# Reading a nanobody interface on aminoglycoside nucleotidyltransferase

A loop glutamate, ringed by hydrogen bonds from the binder, is the most distinctive residue of this site on aminoglycoside nucleotidyltransferase, a bacterial antibiotic-resistance enzyme. The binder is a 126-residue nanobody. All structures and binding outcomes here are computer predictions, not measurements.

Target sequence: MEAYESFGQKSHVIMSGEAVVELMRLCEQNGIEVFVDGGWGVDALLGRQTRPHADLDIALQHKDVPKLRALLEARGYKDVPRDDTRDCNFVMGDDRGHEVDFHSYTFDAHGKLVFGLEYPLASLTGTGSIQGYSVKCISPEWMVKFHSGYELDEDDYHDVLALCEQFGIALPAEYERFT

Starting nanobody: QVQLVESGGGLVQAGDSLRLSCAASGRTSRIRTMAWFRQAPGKEREFVAAINLIVDSTYYADSVRGRFTISKDNAKNTVNLRMNSLKSEDTAIYYCAAMHSRDVTLYEEPEAYPYWGQGTQVTVSS

Structure prediction before any mutation:
Amino acid sequence: MEAYESFGQKSHVIMSGEAVVELMRLCEQNGIEVFVDGGWGVDALLGRQTRPHADLDIALQHKDVPKLRALLEARGYKDVPRDDTRDCNFVMGDDRGHEVDFHSYTFDAHGKLVFGLEYPLASLTGTGSIQGYSVKCISPEWMVKFHSGYELDEDDYHDVLALCEQFGIALPAEYERFT
Amino acid sequence: QVQLVESGGGLVQAGDSLRLSCAASGRTSRIRTMAWFRQAPGKEREFVAAINLIVDSTYYADSVRGRFTISKDNAKNTVNLRMNSLKSEDTAIYYCAAMHSRDVTLYEEPEAYPYWGQGTQVTVSS
Repeated sequence: MEAYESFGQKSHVIMSGEAVVELMRLCEQNGIEVFVDGGWGVDALLGRQTRPHADLDIALQHKDVPKLRALLEARGYKDVPRDDTRDCNFVMGDDRGHEVDFHSYTFDAHGKLVFGLEYPLASLTGTGSIQGYSVKCISPEWMVKFHSGYELDEDDYHDVLALCEQFGIALPAEYERFT
Repeated sequence: QVQLVESGGGLVQAGDSLRLSCAASGRTSRIRTMAWFRQAPGKEREFVAAINLIVDSTYYADSVRGRFTISKDNAKNTVNLRMNSLKSEDTAIYYCAAMHSRDVTLYEEPEAYPYWGQGTQVTVSS
């Protein structure tokens, strides 16, 4: 059951590394700062793809959402409605099974979060690479913290363990049983 | 699912302090935000304070800023509200609430919280 990563699972919804790099390059070319979160964020920090990922999680300033949305719409992406869709948290997908999960925020002039999903400024400091392309991502310490909580599965365990080993982070207590 | 139980309410004099506690039990690992709301007779439930349990950030209604402090105790799985310099206008039933989201635009919205305690009465006599 738990050997899911080593056997791979075919899915209609796979966000490929090639698609991620294309999107990250598009953002850079248009002056849009994004931070890779989630499973691709973990792999970016590790510098290698460790498993297939169903979507790409990105964190960005809310002011940049309309521009990126328009760029993705021009490339065949459409809104993927969800029951939990919010202005600051929504999904866009194309007809090739690529999905991008937006997480947006707004800080005031003093660095206080006044809109959107809570990302501490300290969490927006990671760097990594995907297929050799340099990307910004959630920092390793905050990535571990954000992976804490409900729905701890084998992917969460493997992601958190890999980060803790590579970056010298103490393994959180809820993961001790897996060791 | 998640059960929330408030304690610490009572009758106090204006100017006094009081500490409320909210104990969470059940499937609490998915909770990201906990908050206090209050409801005075004949009024709608209003936001008092919230804490993000992952980030440790705190948020306060203007009417209580500087007087109330929300905090968490991970060892006891509780969230506390220390209320200083109480006024008669603070008289209300105080409710603990919890939700899975860390979207700050939802913190003040009672409808965003799926889990609620039974409430504890705070009465401040002048």

Numbering runs sequentially along each chain and follows no antibody scheme.

That glutamate is target E118. The binder's N52, S57 and Y59 in CDR2 and Y107 in CDR3 hydrogen-bond to it, while binder R102 pairs with its backbone. Binder V104 lies against the same loop and makes a backbone hydrogen bond with target G116. Elsewhere, binder I54 rests on F146 in a target helix, and CDR1 meets target Y150 and E151. This design is the first running best.

## D103Y/V104I

Q: Does D103Y/V104I, in CDR3, represent an improvement in predicted binding?

A: No, a predicted regression, so the starting design stays. Binder Y103 touches target L117 instead of C88 and G116. Binder I104 still meets target L113 but lacks the valine's backbone bond with G116 and its contacts with F115 and E118. Binder I54 also leaves target F146. CDR3 may be sitting less snugly, though neither substitution can be blamed alone.

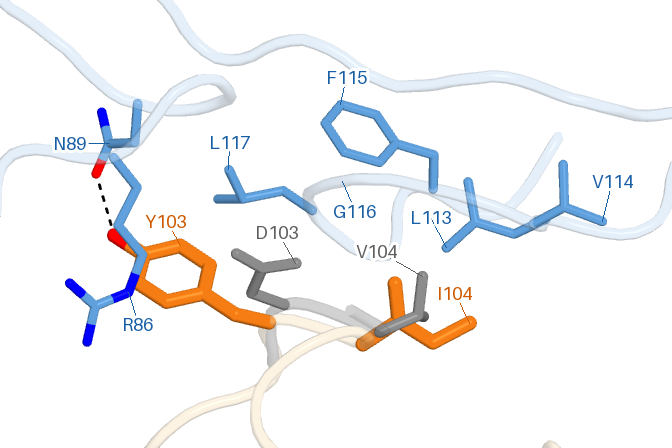
D103Y/V104I beside target R86, N89 and L113 through L117, with old side chains in gray, new ones in orange and target residues in blue. Throughout, dashed lines are the polar contacts of just the one model drawn; a bond that most other predictions lack is treated as absent in the text.

## S29Q/I54Y

Q: Could S29Q/I54Y weaken the modelled interaction?

A: Yes, it likely weakens it in the model, and the mutant is set aside. In CDR1, Q29 leans on target E151 but loses the serine's backbone hydrogen bond with Y150. In CDR2, Y54 still meets target F146, V55 gains W142, and Y59 stops resting against E118. The larger side chains may shift the binder out of register.

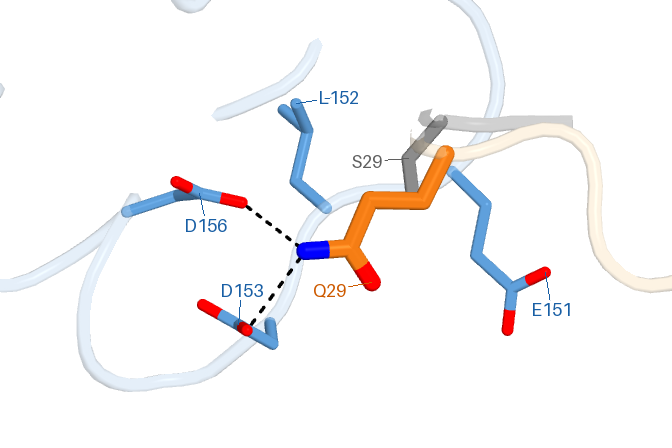
S29Q near target E151, L152, D153 and D156, with the old binder laid onto the new pose.

## S29W/D103L

Q: Does S29W/D103L improve predicted binding, or is it a liability?

A: It is a predicted liability and is dropped. Binder W29 lies against target Y150 and E151, but the backbone bond with Y150 disappears, as does binder R30's salt bridge with E151. Binder L103 meets target R86 and L117 in place of C88 and G116, and binder V104 loses target F115. The added nonpolar surface apparently fails to repay these losses.

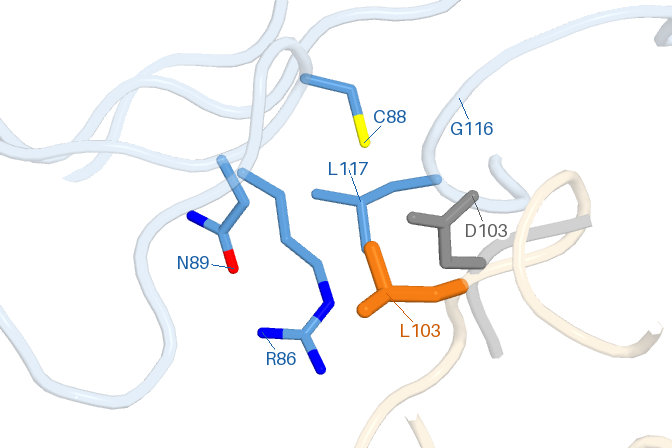
D103L among target R86, C88, N89, G116 and L117.

## S29D/Y59G

Q: Would you say S29D/Y59G hurts or helps computed binding?

A: It hurts computed binding badly, so the starting design remains. Originally, binder S29 bonds with the backbone of target Y150, and binder Y59 both touches and hydrogen-bonds to target E118. The mutant cannot be placed reliably, so its contacts offer no explanation. Repulsion between the new aspartate and target E151 is only a guess.

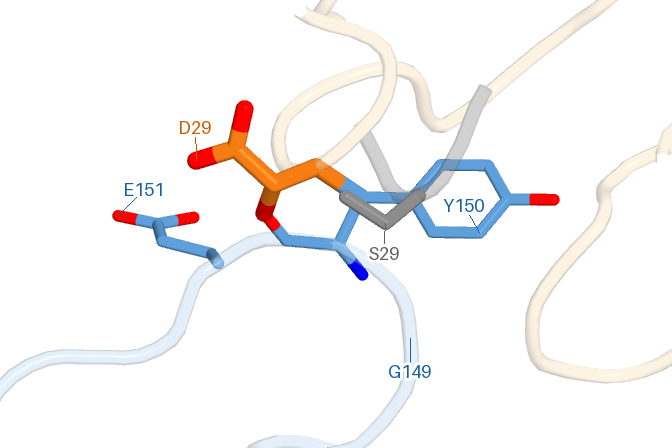
S29D beside target G149, Y150 and E151.

## T105D/L106Y

Q: Would T105D/L106Y, in CDR3, strengthen the binder's modelled grip?

A: No, the modelled grip is far weaker, and both substitutions are discarded. Binder D105 keeps the threonine's contact with target F115 and adds a hydrogen bond to the G116 backbone. Binder Y106 settles against target R86, which the leucine only grazes. These gains do not explain the result. One possible hidden cost is stripping water from a charged group beside a nonpolar ring.

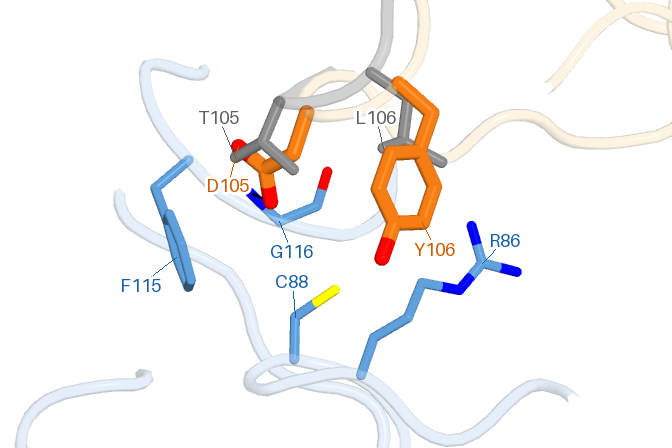
T105D/L106Y with target R86, C88, F115 and G116.

## R30D/Y59N

Q: Is predicted binding increased, decreased or unchanged by R30D/Y59N?

A: Decreased, by prediction, which leaves the running best as it is. Binder R30's salt bridge with target E151 goes, along with binder Y59's hold on target E118, and neither replacement finds a lasting partner. Binder V55 does gain target W142. Reversing the charge near a target glutamate plausibly contributes to the decline.

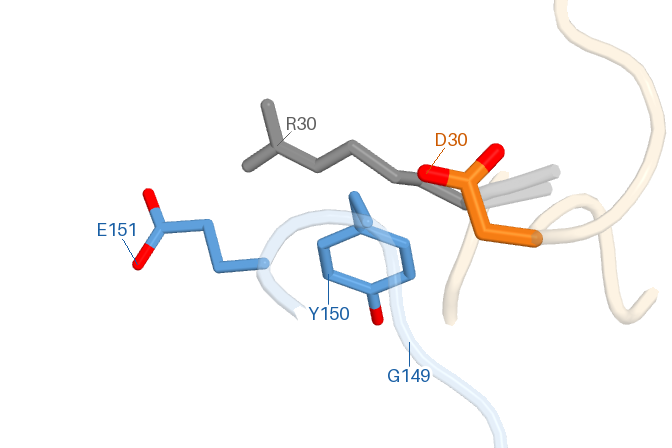
R30D near target G149, Y150 and E151.

## I54V/V104L/T105V

Q: Is I54V/V104L/T105V an improvement in computed binding?

A: No, computed binding regresses, and the mutant is not kept. Binder V54 retains target F146. Binder L104 keeps target L113 and the G116 backbone bond but exchanges F115 and E118 for V114, while binder V105 also lets go of F115. Binder R30's salt bridge and R102's backbone pairing with target E118 vanish too. Even conservative substitutions seem able to unsettle the fit.

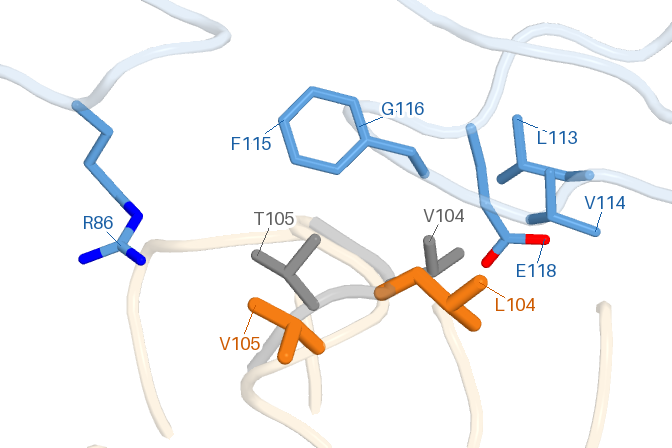
V104L/T105V against target R86, L113 through G116, and E118.

## R30Q/Y107P

Q: Could R30Q/Y107P weaken the predicted interaction?

A: Yes, a weaker interaction is expected, so the starting design stands. Binder Q30 trades the salt bridge with target E151 for a backbone bond with G149. Binder P107 has no hydroxyl to replace the tyrosine's bond to target E118, and proline may also distort CDR3. Binder Y59 no longer leans on target E118, although binder V55 picks up target W142.

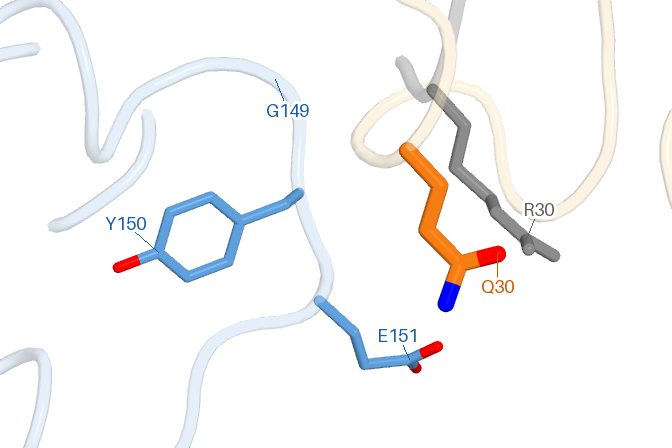
R30Q alongside target G149, Y150 and E151.

## V55L/T105S

Q: Does V55L/T105S improve modelled binding, or is it a liability?

A: It is a liability in the model and goes no further. Binder L55 extends beyond the valine's partner, target P120, to E118, W142 and F146. However, binder S105 loses target F115, as does binder V104. Uncovering that aromatic ring may cost more than the leucine gains.

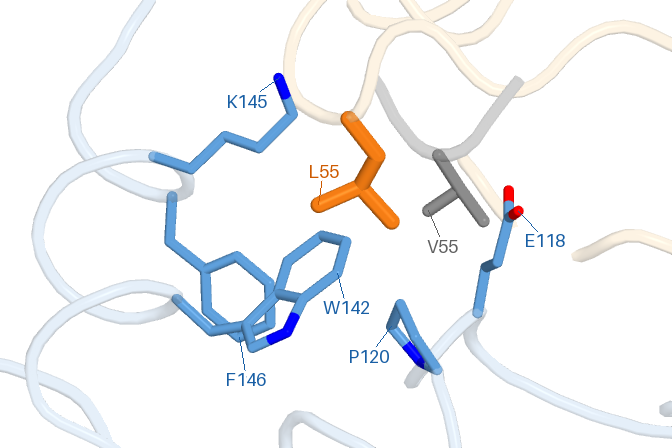
V55L among target E118, P120, W142, K145 and F146.

## R102N/V104I

Q: Does R102N/V104I hurt or help predicted binding?

A: It helps predicted binding, and this mutant becomes the running best. Binder N102 keeps the backbone pairing with target E118, though the arginine's additional bond to that backbone goes. Binder I104 preserves the valine's contacts with target L113, F115 and E118 and its G116 backbone bond, while adding V114. Binder R30's salt bridge is lost.

Isoleucine keeps valine's branching near the backbone and adds a carbon, which may suit this nonpolar stretch. Yet V104I also appears in the unsuccessful D103Y/V104I, so the accompanying substitution matters.

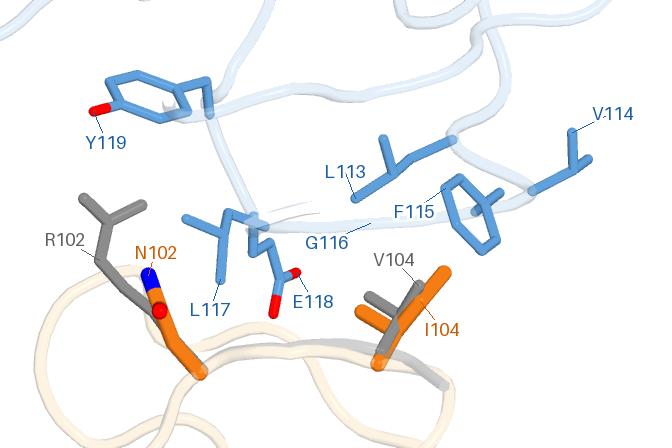
R102N/V104I along target residues L113 through Y119.

## S29G/D56E

Q: Would S29G/D56E strengthen the computed grip on the target?

A: Yes, computed binding strengthens, and both substitutions join the running best. Binder G29 keeps the backbone bond with target Y150 but sheds the other contacts that S29 makes with Y150 and E151 in the preceding design. In CDR2, D56 has a salt bridge with target K145, whereas E56 has no stable partner. These losses do not explain the gain, though glycine's flexibility might ease the backbone pairing.

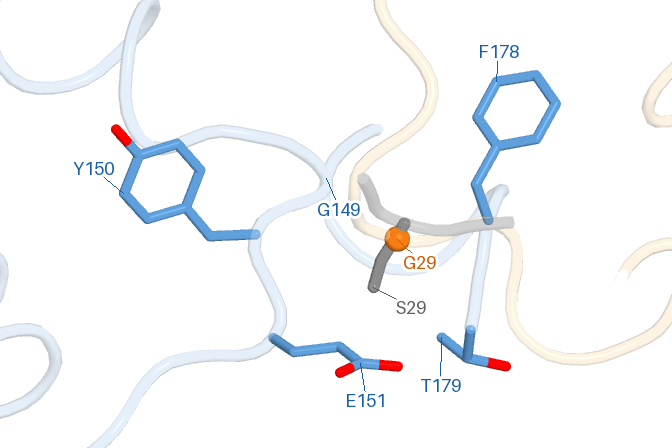
S29G with target G149, Y150, E151, F178 and T179.

## I54D/D103Y

Q: How would you classify predicted binding after I54D/D103Y: increased, decreased or unchanged?

A: Predicted binding is greatly decreased, and the mutant is rejected. In the running best, binder I54 touches target K145, F146 and S148; D54 retains only F146, placing a charge against a nonpolar ring. Binder Y103 spreads over target R86, C88, F115 and G116 but forfeits the salt bridge that D103 now makes with R86. CDR1 also loses contacts with target G149, Y150 and E151, while binder V55 gains target W142. Either substitution could be costly.

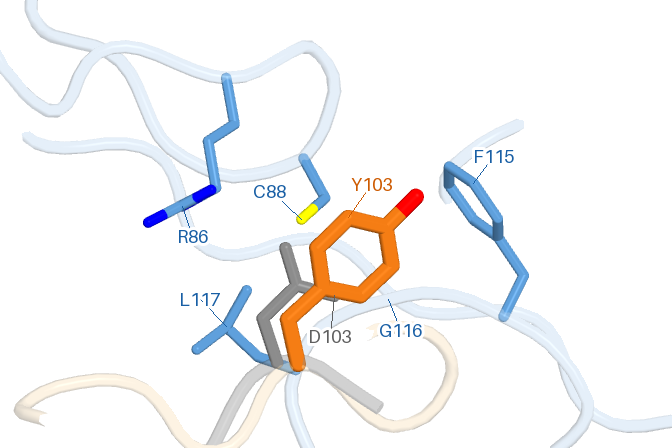
D103Y beside target R86, C88, F115, G116 and L117.

## L53P/Y59N/T105I

Q: Does L53P/Y59N/T105I represent an improvement in modelled binding?

A: No, the model shows a regression, and the running best holds. Binder position 53 makes no lasting contact either way, though proline could reshape CDR2. Binder N59 gives up the tyrosine's hold on target E118. Binder T105, which now hydrogen-bonds to target R86 and rests on F115, becomes an isoleucine that only brushes them. Binder R30 and D103 also lose touch with target E151 and L117, respectively. No single cause is isolated.

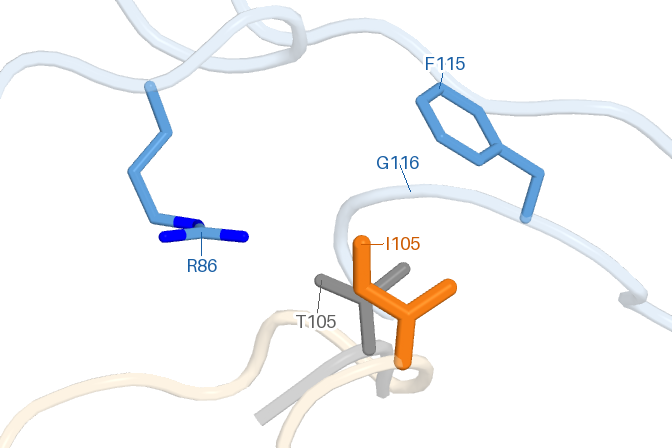
T105I near target R86, F115 and G116.

## T33V/Y59Q/T105N

Q: Could T33V/Y59Q/T105N weaken the computed interaction?

A: Unlikely; it is predicted to strengthen it, and all three substitutions are carried forward. Binder position 33, in CDR1, has no regular target partner before or after. Binder Q59 loses target E118, so the tyrosine is dispensable here. Binder N105 stays on target F115 and hydrogen-bonds to the G116 backbone instead of R86.

The earlier D105 makes the same contacts in a much poorer mutant. A neutral amide may suit this spot better than a charge, but the accompanying substitutions differ.

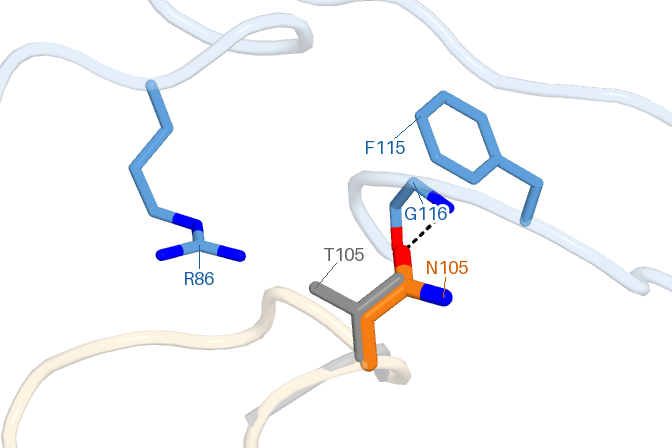
T105N beside target R86, F115 and G116.

## N52L/N105R

Q: Does N52L/N105R improve predicted binding, or is it a liability?

A: It is a predicted liability and is left behind. Binder L52 touches target E118 but cannot supply the asparagine's hydrogen bond. Binder R105 keeps target F115 and swaps the G116 bond for a salt bridge with D87, an acid that now also lies close to binder D103. Binder N102 gains contacts with target L117 and E118, while binder G29, I54 and V55 lose theirs with target Y150, S148 and E118, respectively. Lost hydrogen bonds and like-charge repulsion may outweigh the new bridge.

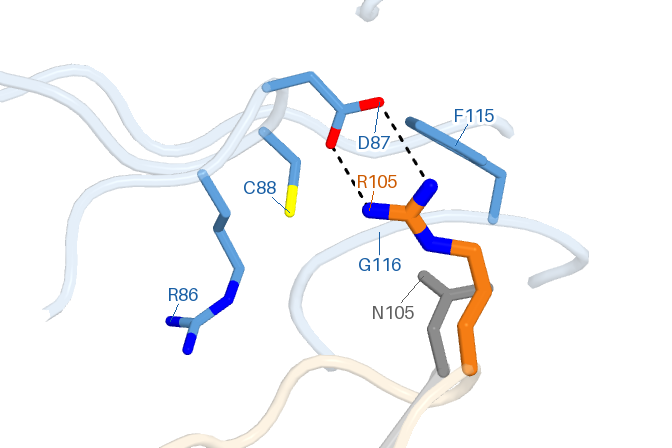
N105R among target R86, D87, C88, F115 and G116.

## The resulting design

The overall best carries S29G/T33V/D56E/Y59Q/R102N/V104I/T105N. It is predicted to bind far better than the starting nanobody, and its interface is modelled with confidence.

Final sequence: QVQLVESGGGLVQAGDSLRLSCAASGRTGRIRVMAWFRQAPGKEREFVAAINLIVESTQYADSVRGRFTISKDNAKNTVNLRMNSLKSEDTAIYYCAAMHSNDINLYEEPEAYPYWGQGTQVTVSS

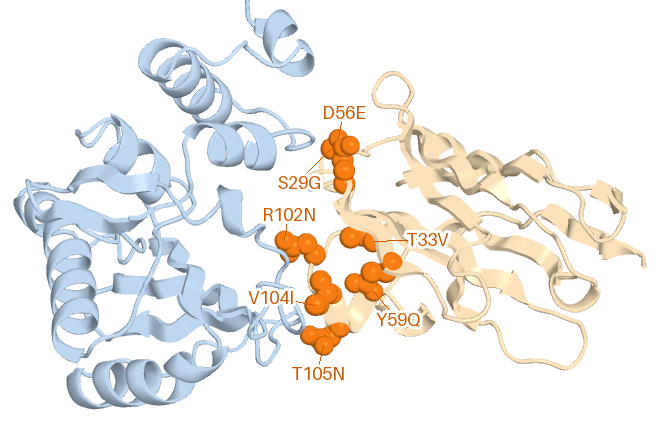
The whole final complex, with the target in pale blue, the binder in pale orange and side chains that differ from the start as orange spheres.

## What this target wants from a binder

Every mutant combines substitutions, so the preferences at single positions are inferences.

The predictions favor hydrogen-bond donors around target E118, supplied by binder N52, S57 and Y107, with backbone pairing from binder positions 102 and 104 to target E118 and G116. In CDR3, they favor asparagine at 102 together with isoleucine at 104, which covers target L113, V114 and F115. They also favor an aspartate at 103 for target R86 and a neutral amide at 105 for target F115 and G116.

In CDR2, the predictions favor the branched nonpolar I54 and V55 against target F146, W142 and P120. In CDR1, they favor a small residue at 29 with R30 retained, their backbones bonded to target Y150 and G149.

They disfavor mutants that put bulky residues at binder 29 or 103, acids at 29, 30, 54 or 105, or proline at 53 or 107, as well as those that uncover target F115. Extra contacts and salt bridges are not enough in themselves: the designs with the best predicted binding all keep their backbone pairing with the target's loops.